The target was an Hpt domain-containing protein from a Xanthomonadales bacterium.

Target sequence: MSTDQALLELYFESLANRRGELQRGWDELRTGVGDEATVQRIKNHLHQLAGSAGAYGFAGLGDAARTLELVCADWLGAESAARDDVDRFSRRSQGDFDELDYQLEFVLQRAASA

Starting minibinder: EEEEEETEEERRRRRRRRRRFYFEILLKAIAALLRQLPKNFERIIEEFEEEGEEFDEDTLEELFEEMADEINAHIEFLRDFAQRIIEKLREE

Backbone model:
């Protein structure tokens, strides 16, 4: 296996792990268990995705990550009295999360293709 | 059916080749991120310009903080890569 192929395989492993972390964090928001730290953790994952996906040819993934990152940043930047509860935040932002998860699945399905 | 076991020297050479292979992967990952960083910085600058921001001292501080955050995200990505490489090397 070439080093170029191995690099992409490690990137795909990283993406699969990050997708799991994002799904877990988002579920915490939907159930009302999560808090500000949960949203910050999600934002950090999204920031990394948005910044790095283009390096590996996945601009659509990067754009979806950037969109949701900005939504998280807006929530985090609001004063605490003006913030939605996390479950309400997740419901109004669910469309952006679904697009991100679709892009992650699209990339990871192609990685699994022989 | 059993083959002859590797000599200690053959095992040592195999481990060195494996370490070199993964070191090259890490170097390629670093190179890819370094090629992407200027594009990410250009996007950040364009976002500030689209908002009509003048580049006074306060705006420049915000801009540089965004760039530093971008660099930190790349460092965290590389740490994840290094941890995954360590795991691969332990699998033998």
């Amino acid at each position: 296996m070439s080093t170029d192929q191995a690099l992409l395989e490690l990137y795909f492993e990283s993406l699969a792990n990050r997708r799991g972390e994002l799904q877990r964090g988002w579920d915490e928001l939907r159930t009302g268990v999560g808090d500000e730290a949960t949203v910050q953790r999600i934002k950090n994952h999204l920031h990394q995705l948005a910044g790095s996906a283009g390096a590996y040819g996945f601009a659509g993934l990067g754009d979806a990550a950037r969109t949701l990152e900005l939504v998280c940043a807006d929530w985090l930047g609001a004063e605490s009295a003006a913030r939605d509860d996390v479950d309400r935040f997740s419901r109004r932002s669910q469309g952006d999360f679904d697009e991100l998860d679709y892009q992650l699945e699209f990339v990871l399905q192609r990685a699994a293709s022989a | 059916e059993e083959e002859e076991e590797e000599t200690e020297e053959e095992r040592r050479r195999r481990r060195r080749r494996r370490r070199r292979f993964y070191f090259e992967i890490l170097l390629k990952a670093i190179a890819a991120l370094l090629r992407q960083l200027p594009k990410n910085f250009e996007r950040i600058i364009e976002e500030f310009e689209e908002e009509g921001e003048e580049f006074d001292e306060d705006t420049l501080e915000e801009l540089f903080e965004e760039m530093a955050d971008e660099i930190n995200a790349h460092i965290e990505f590389l740490r994840d890569f290094a941890q995954r490489i360590i795991e691969k090397l332990r699998e033998e």

All structures were computed and all binding effects judged by a model's interface score, with nothing measured.

## Step 1: Asp80

Binder aspartate 80, which hydrogen-bonded to target Ser14 from the second helix, was changed to asparagine. Predicted affinity was essentially unchanged, and the starting design remained the template. Asn80 only grazed target Arg18, while binder Arg84 left target Ser14 for a salt bridge with Glu13, perhaps offsetting the lost bond.

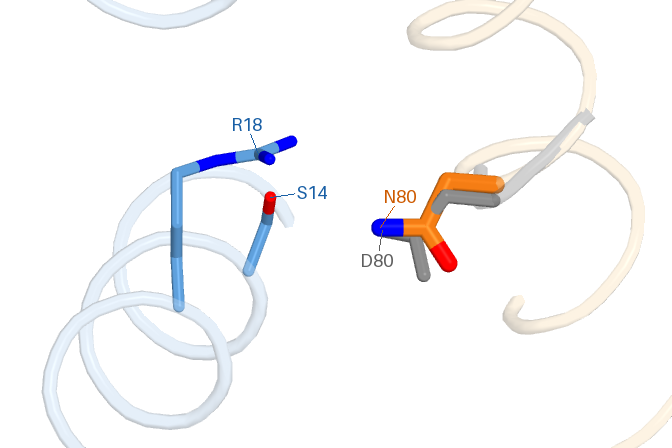
Aspartate 80 (gray) to asparagine (orange), with target Ser14 and Arg18 in blue. In every panel, a dashed line is a polar contact in that particular model; the text follows the consensus of the predictions, so the two can differ.

## Step 2: Lys28

In the binder's first helix, lysine 28 was changed to histidine. The lysine had packed against and hydrogen-bonded to target Thr3, and formed a salt bridge with Asp4. The variant was predicted to bind worse and was dropped. It could not be placed reliably, but a shorter, mostly neutral histidine would probably give up the salt bridge.

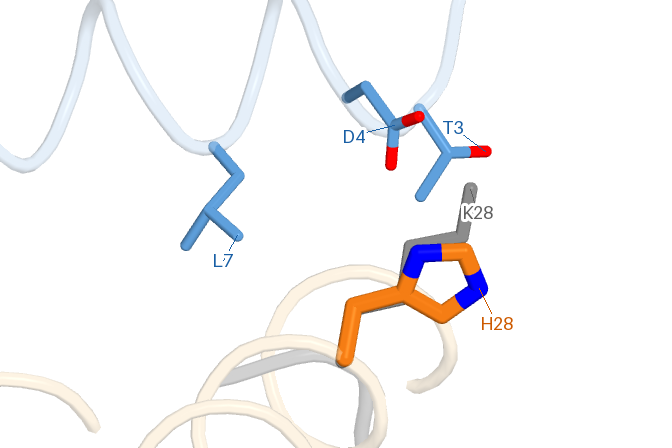
Lysine 28 to histidine, with target Thr3, Asp4 and Leu7.

## Step 3: Phe81

Binder phenylalanine 81, lying against target Leu7, Leu10 and Tyr11 from the second helix, became valine. This was inferior to the template by the score. The modelled arrangement was uncertain, though valine may have been too small to cover this hydrophobic patch.

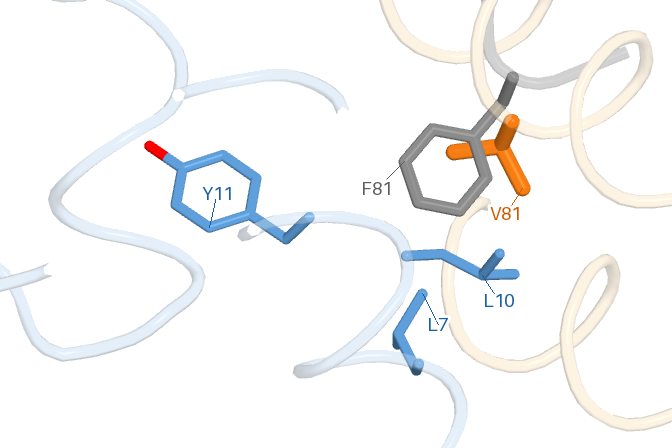
Phenylalanine 81 to valine, with target Leu7, Leu10 and Tyr11.

## Step 4: Ile25

Isoleucine 25 to valine shortened a first-helix side chain that touched target Thr3, Ala6, Leu7 and Leu10. Predicted affinity increased, and the variant became the template. Val25 kept all but Leu10. Elsewhere, binder Phe21 reached target Met1, binder Glu76 hydrogen-bonded to target Gln48, and binder Arg84 met target Glu13, although binder Ala73 lost target His47. The smaller residue may have let the helices settle more favorably.

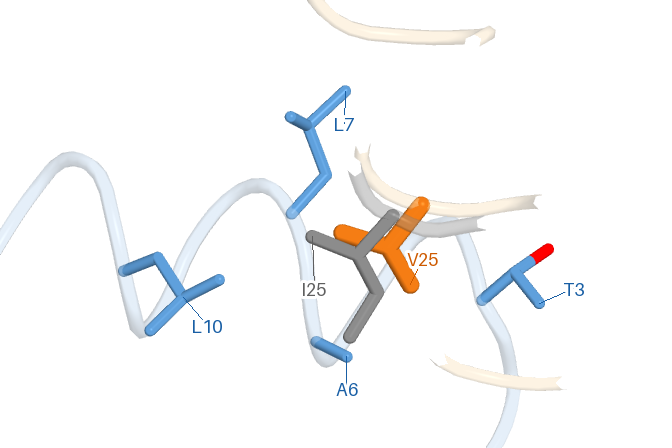
Isoleucine 25 to valine, with target Thr3, Ala6, Leu7 and Leu10.

## Step 5: Phe21 and His74

This step combined phenylalanine 21 to asparagine with histidine 74 to asparagine, one on each binder helix. The phenylalanine had covered target Met1, Ser2, Thr3 and Ala6, and the histidine had rested on target Gly51. The pair was expected to hurt and was not kept. The asparagines merely brushed Thr3 and Gly51, respectively. Lost packing probably outweighed a new hydrogen bond from the backbone of binder Ala29 to target Tyr56.

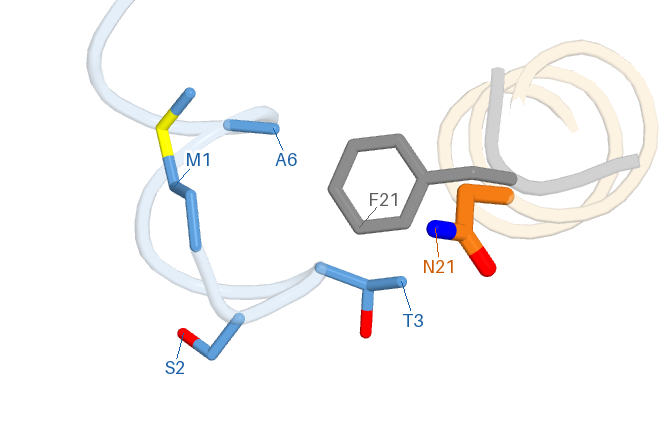
Phenylalanine 21 to asparagine, with target Met1, Ser2, Thr3 and Ala6.

## Step 6: Glu24 and Lys28

Glutamate 24 to asparagine and lysine 28 to phenylalanine altered binder residues that both contacted target Thr3, with the lysine also pairing with Asp4. Predicted affinity fell below the template's. Asn24 hardly reached Thr3, and Phe28 packed there without the lysine's polar bonds, a plausible cause. The backbone of binder Ala29 gained a hydrogen bond to target Tyr56, while binder Glu70 lost one to target His47.

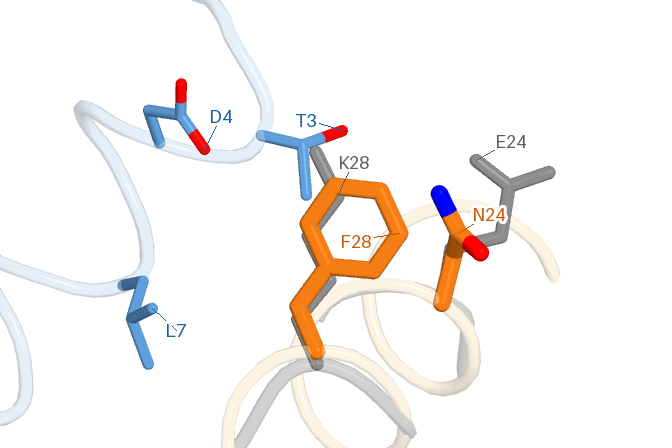
Lysine 28 to phenylalanine and glutamate 24 to asparagine, with target Thr3, Asp4 and Leu7.

## Step 7: Lys28 and Ala73

Binder lysine 28, the partner of target Thr3 and Asp4, became serine, and alanine 73, on the second helix against target Gln48, became glutamine. The design was predicted to bind far worse and was discarded. Ser28 only skimmed target Leu7, whereas Gln73 packed against target His47 and Gln48 and hydrogen-bonded to the latter. Losing the lysine and adding bulk at 73 may both have contributed.

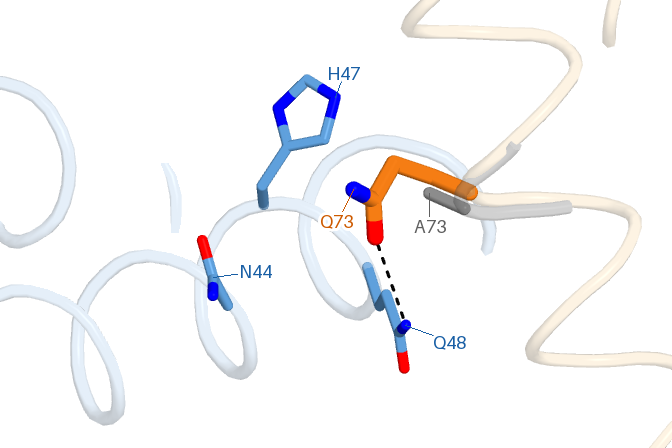
Alanine 73 to glutamine, with target Asn44, His47 and Gln48.

## Step 8: Glu24 and Arg43

Glutamate 24 to tyrosine came with arginine 43 to glutamate, both in the binder's first helix. Glu24 had leaned on target Thr3, and Arg43 had lightly touched target Ala50 and Arg66. By the score, the result was inferior to the template. Tyr24 scarcely met Thr3 and Glu43 found no stable partner, though the backbone of binder Ala29 bonded to target Tyr56. Reversing the charge near Arg66 thus yielded no salt bridge, and looser packing on Thr3 may explain the decline.

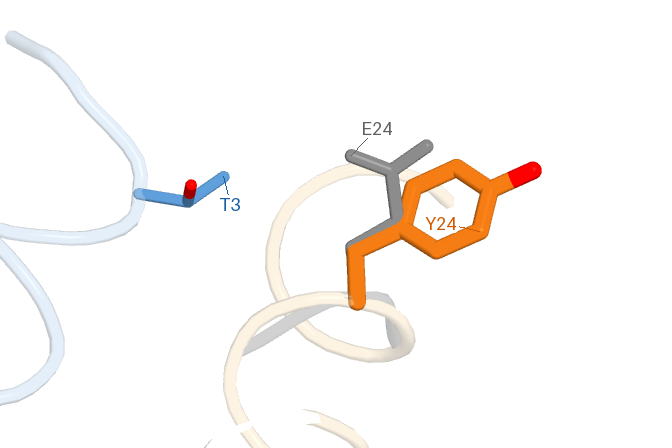
Glutamate 24 to tyrosine, with target Thr3.

## Step 9: Val25

Binder valine 25, seated against target Thr3, Ala6 and Leu7, was cut back to alanine. Predicted affinity decreased, so valine stayed. Ala25 made only glancing contact with those residues, although binder Ala73 regained target His47. Alanine apparently left underfilled a site that valine fitted better than isoleucine.

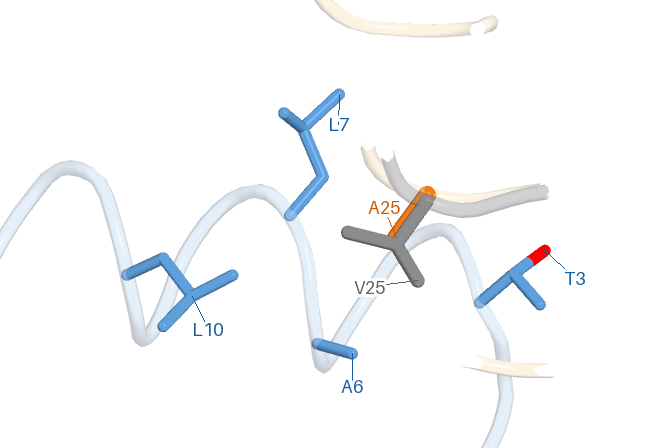
Valine 25 to alanine, with target Thr3, Ala6, Leu7 and Leu10.

## Step 10: Leu33 and Lys88

The binder substitutions were leucine 33 to asparagine in the first helix and lysine 88 to arginine in the second. The leucine had touched target Ser52, while the lysine had lain on target Leu10 and paired with Glu13. The combination was superior by the score and became the template. Asn33 hydrogen-bonded to target Tyr56, Arg88 kept the salt bridge, and binder His74 traded packing on target Gly51 for a hydrogen bond to its backbone. The added polar bonds may account for the gain, but neither substitution was tested alone.

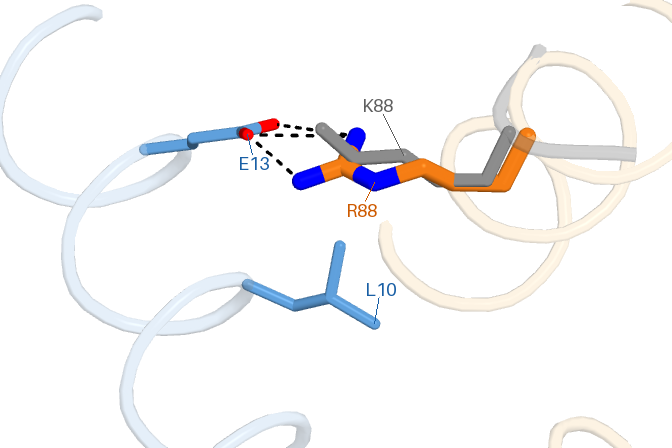
Lysine 88 to arginine, with target Leu10 and Glu13.

## Step 11: Leu26

Binder leucine 26, a first-helix residue without persistent target contact, became phenylalanine. Predicted binding stayed about level, and the template was retained. The ring did not engage the target either, which probably explains the indifference.

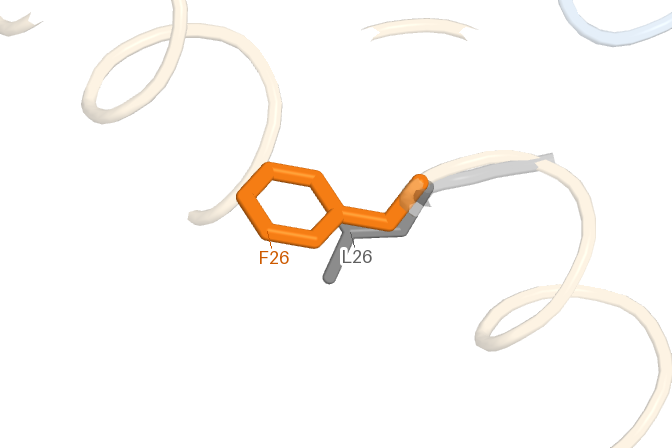
Leucine 26 to phenylalanine, with no target residue near enough to draw.

## Step 12: Phe21 and Phe77

Phenylalanine 21 to arginine was paired with phenylalanine 77 to tyrosine. Binder Phe21 had covered target Met1, Ser2, Thr3 and Ala6, and Phe77, on the second helix, had contacted target Tyr11, Ser52 and Tyr56. Predicted affinity decreased sharply, and neither was kept. Tyr77 still packed on Tyr11 and Tyr56 and hydrogen-bonded to the latter, but Arg21 only grazed Met1. Target Thr3 also lost its packing with binder Glu24 and its hydrogen bond with binder Lys28, suggesting a loosened hold on the target's N-terminus.

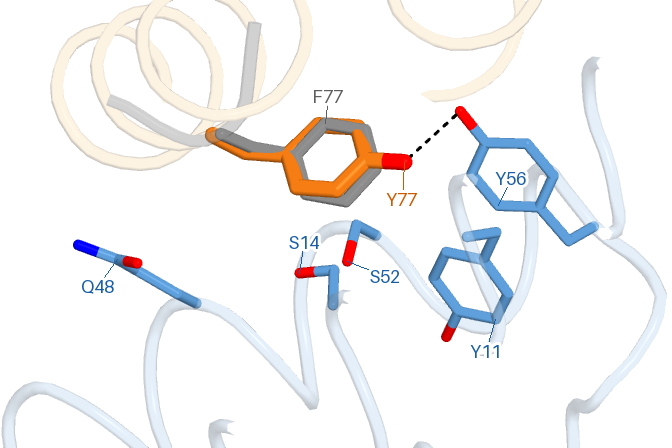
Phenylalanine 77 to tyrosine, with target Tyr11, Ser52 and Tyr56.

## Step 13: Ala73

Binder alanine 73, next to target Gln48, was enlarged to tyrosine. The substitution was expected to hurt and was set aside. Tyr73 packed against target His47 and Gln48, with a backbone hydrogen bond to the latter. However, binder Asp69 and His74 lost their hydrogen bonds to target His47 and Gly51, respectively, as though the ring had displaced its neighbors.

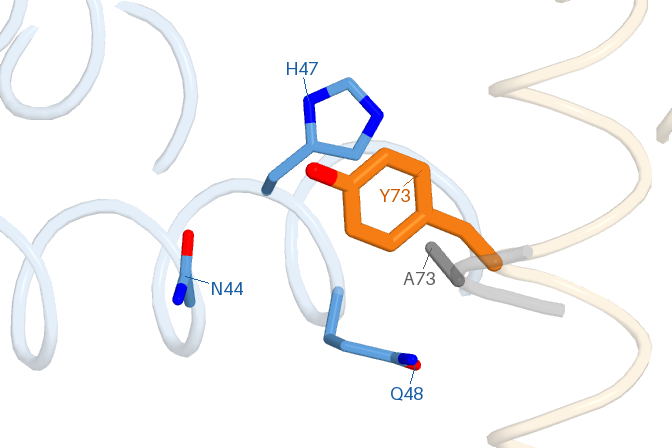
Alanine 73 to tyrosine, with target Asn44, His47 and Gln48.

## Step 14: Phe77 and Phe81

Phenylalanine 77 to serine and phenylalanine 81 to isoleucine replaced neighboring rings on the binder's second helix. The first had touched target Tyr11, Ser52 and Tyr56, and the second target Leu7, Leu10 and Tyr11. This design was predicted to bind better and became the template. Ser77 barely reached Ser52 and Tyr56, while Ile81 held Leu10 and Tyr11. Binder Ala29, His74 and Arg84 gained packing on target Leu7, Gly51 and Leu10, respectively. Less bulk may have allowed a closer approach, although the two effects could not be separated.

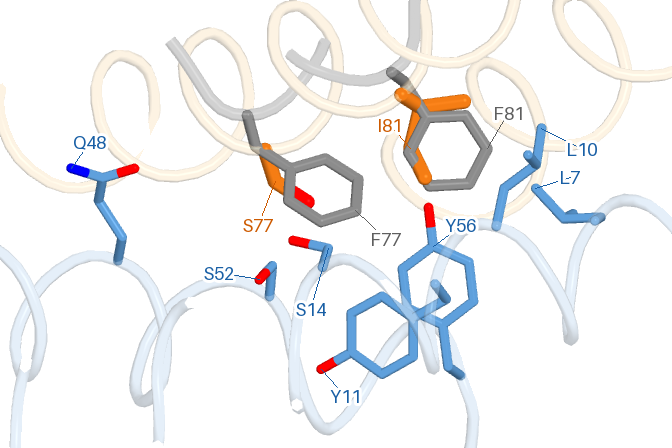
Phenylalanine 81 to isoleucine and phenylalanine 77 to serine, with target Leu7, Leu10, Tyr11, Ser52 and Tyr56.

## Step 15: Glu76

Binder glutamate 76, resting on target Gln48 from the second helix, became glycine. The variant was comparable by the score, and the template stood. Gly76 kept little of that contact, which had presumably contributed little.

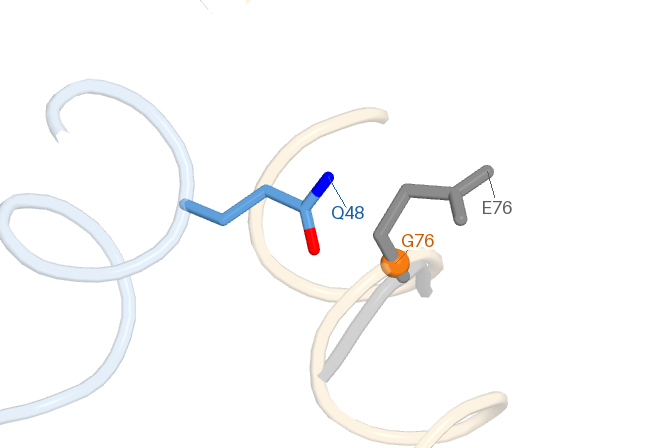
Glutamate 76 to glycine, with target Gln48.

## Step 16: Glu8

Glutamate 8 to proline changed a residue early in the binder's first helix that had no lasting target contact. Predicted affinity hardly moved, and the glutamate stayed. Pro8 also lay clear of the target, so any helix distortion was probably too remote to matter.

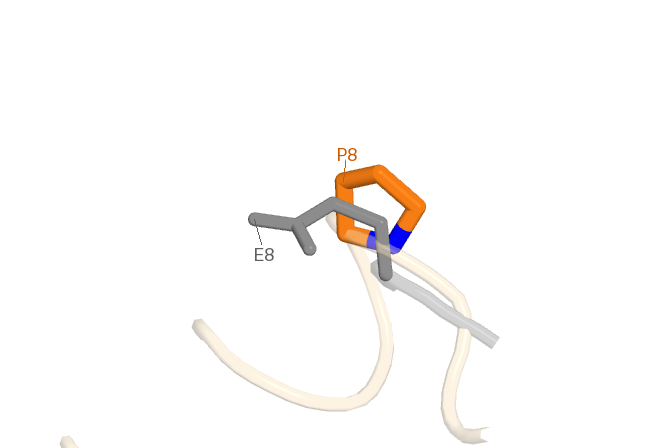
Glutamate 8 to proline, with no target residue near enough to draw.

## What the predictions favored

The best design came from step 14 and was predicted to bind far better than the start. It carried Val25, Asn33, Ser77, Ile81 and Arg88.

Final sequence: EEEEEETEEERRRRRRRRRRFYFEVLLKAIAANLRQLPKNFERIIEEFEEEGEEFDEDTLEELFEEMADEINAHIESLRDIAQRIIERLREE

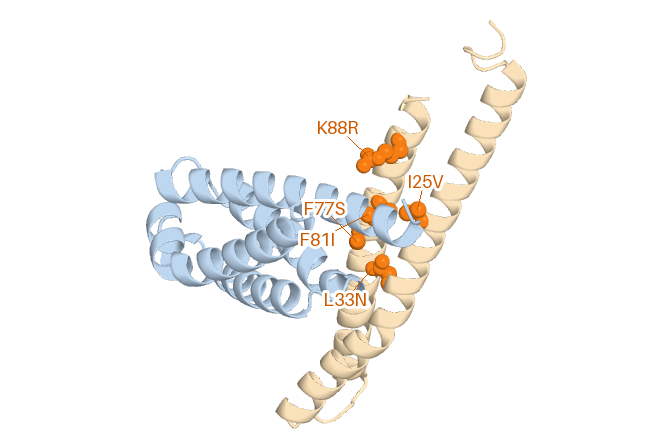
The final complex, with the target pale blue, the binder pale orange and the substituted side chains as orange spheres.

Against the target's N-terminal residues, the predictions favored an aromatic ring at binder position 21, a compact branched side chain at 25, and lysine at 28 to engage target Thr3 and Asp4. Further along that target helix, they favored hydrophobic isoleucine at 81 against Leu10 and Tyr11, in combination with a small residue at 77, and arginines at 84 and 88 facing the acidic patch of Glu9 and Glu13.

Across target His47 to Tyr56, the preferred binder kept position 73 small and made hydrogen bonds through Asn33, Asn40, His74 and the backbone of Asp69. Its Glu47 and Glu66 paired with target Arg66, though neither was varied. The predictions argued against bulk at 73, replacing Lys28, and shrinking 25 to alanine or 81 alone to valine. Designs that replaced Phe21 or Glu24 also fared worse, though always alongside another substitution.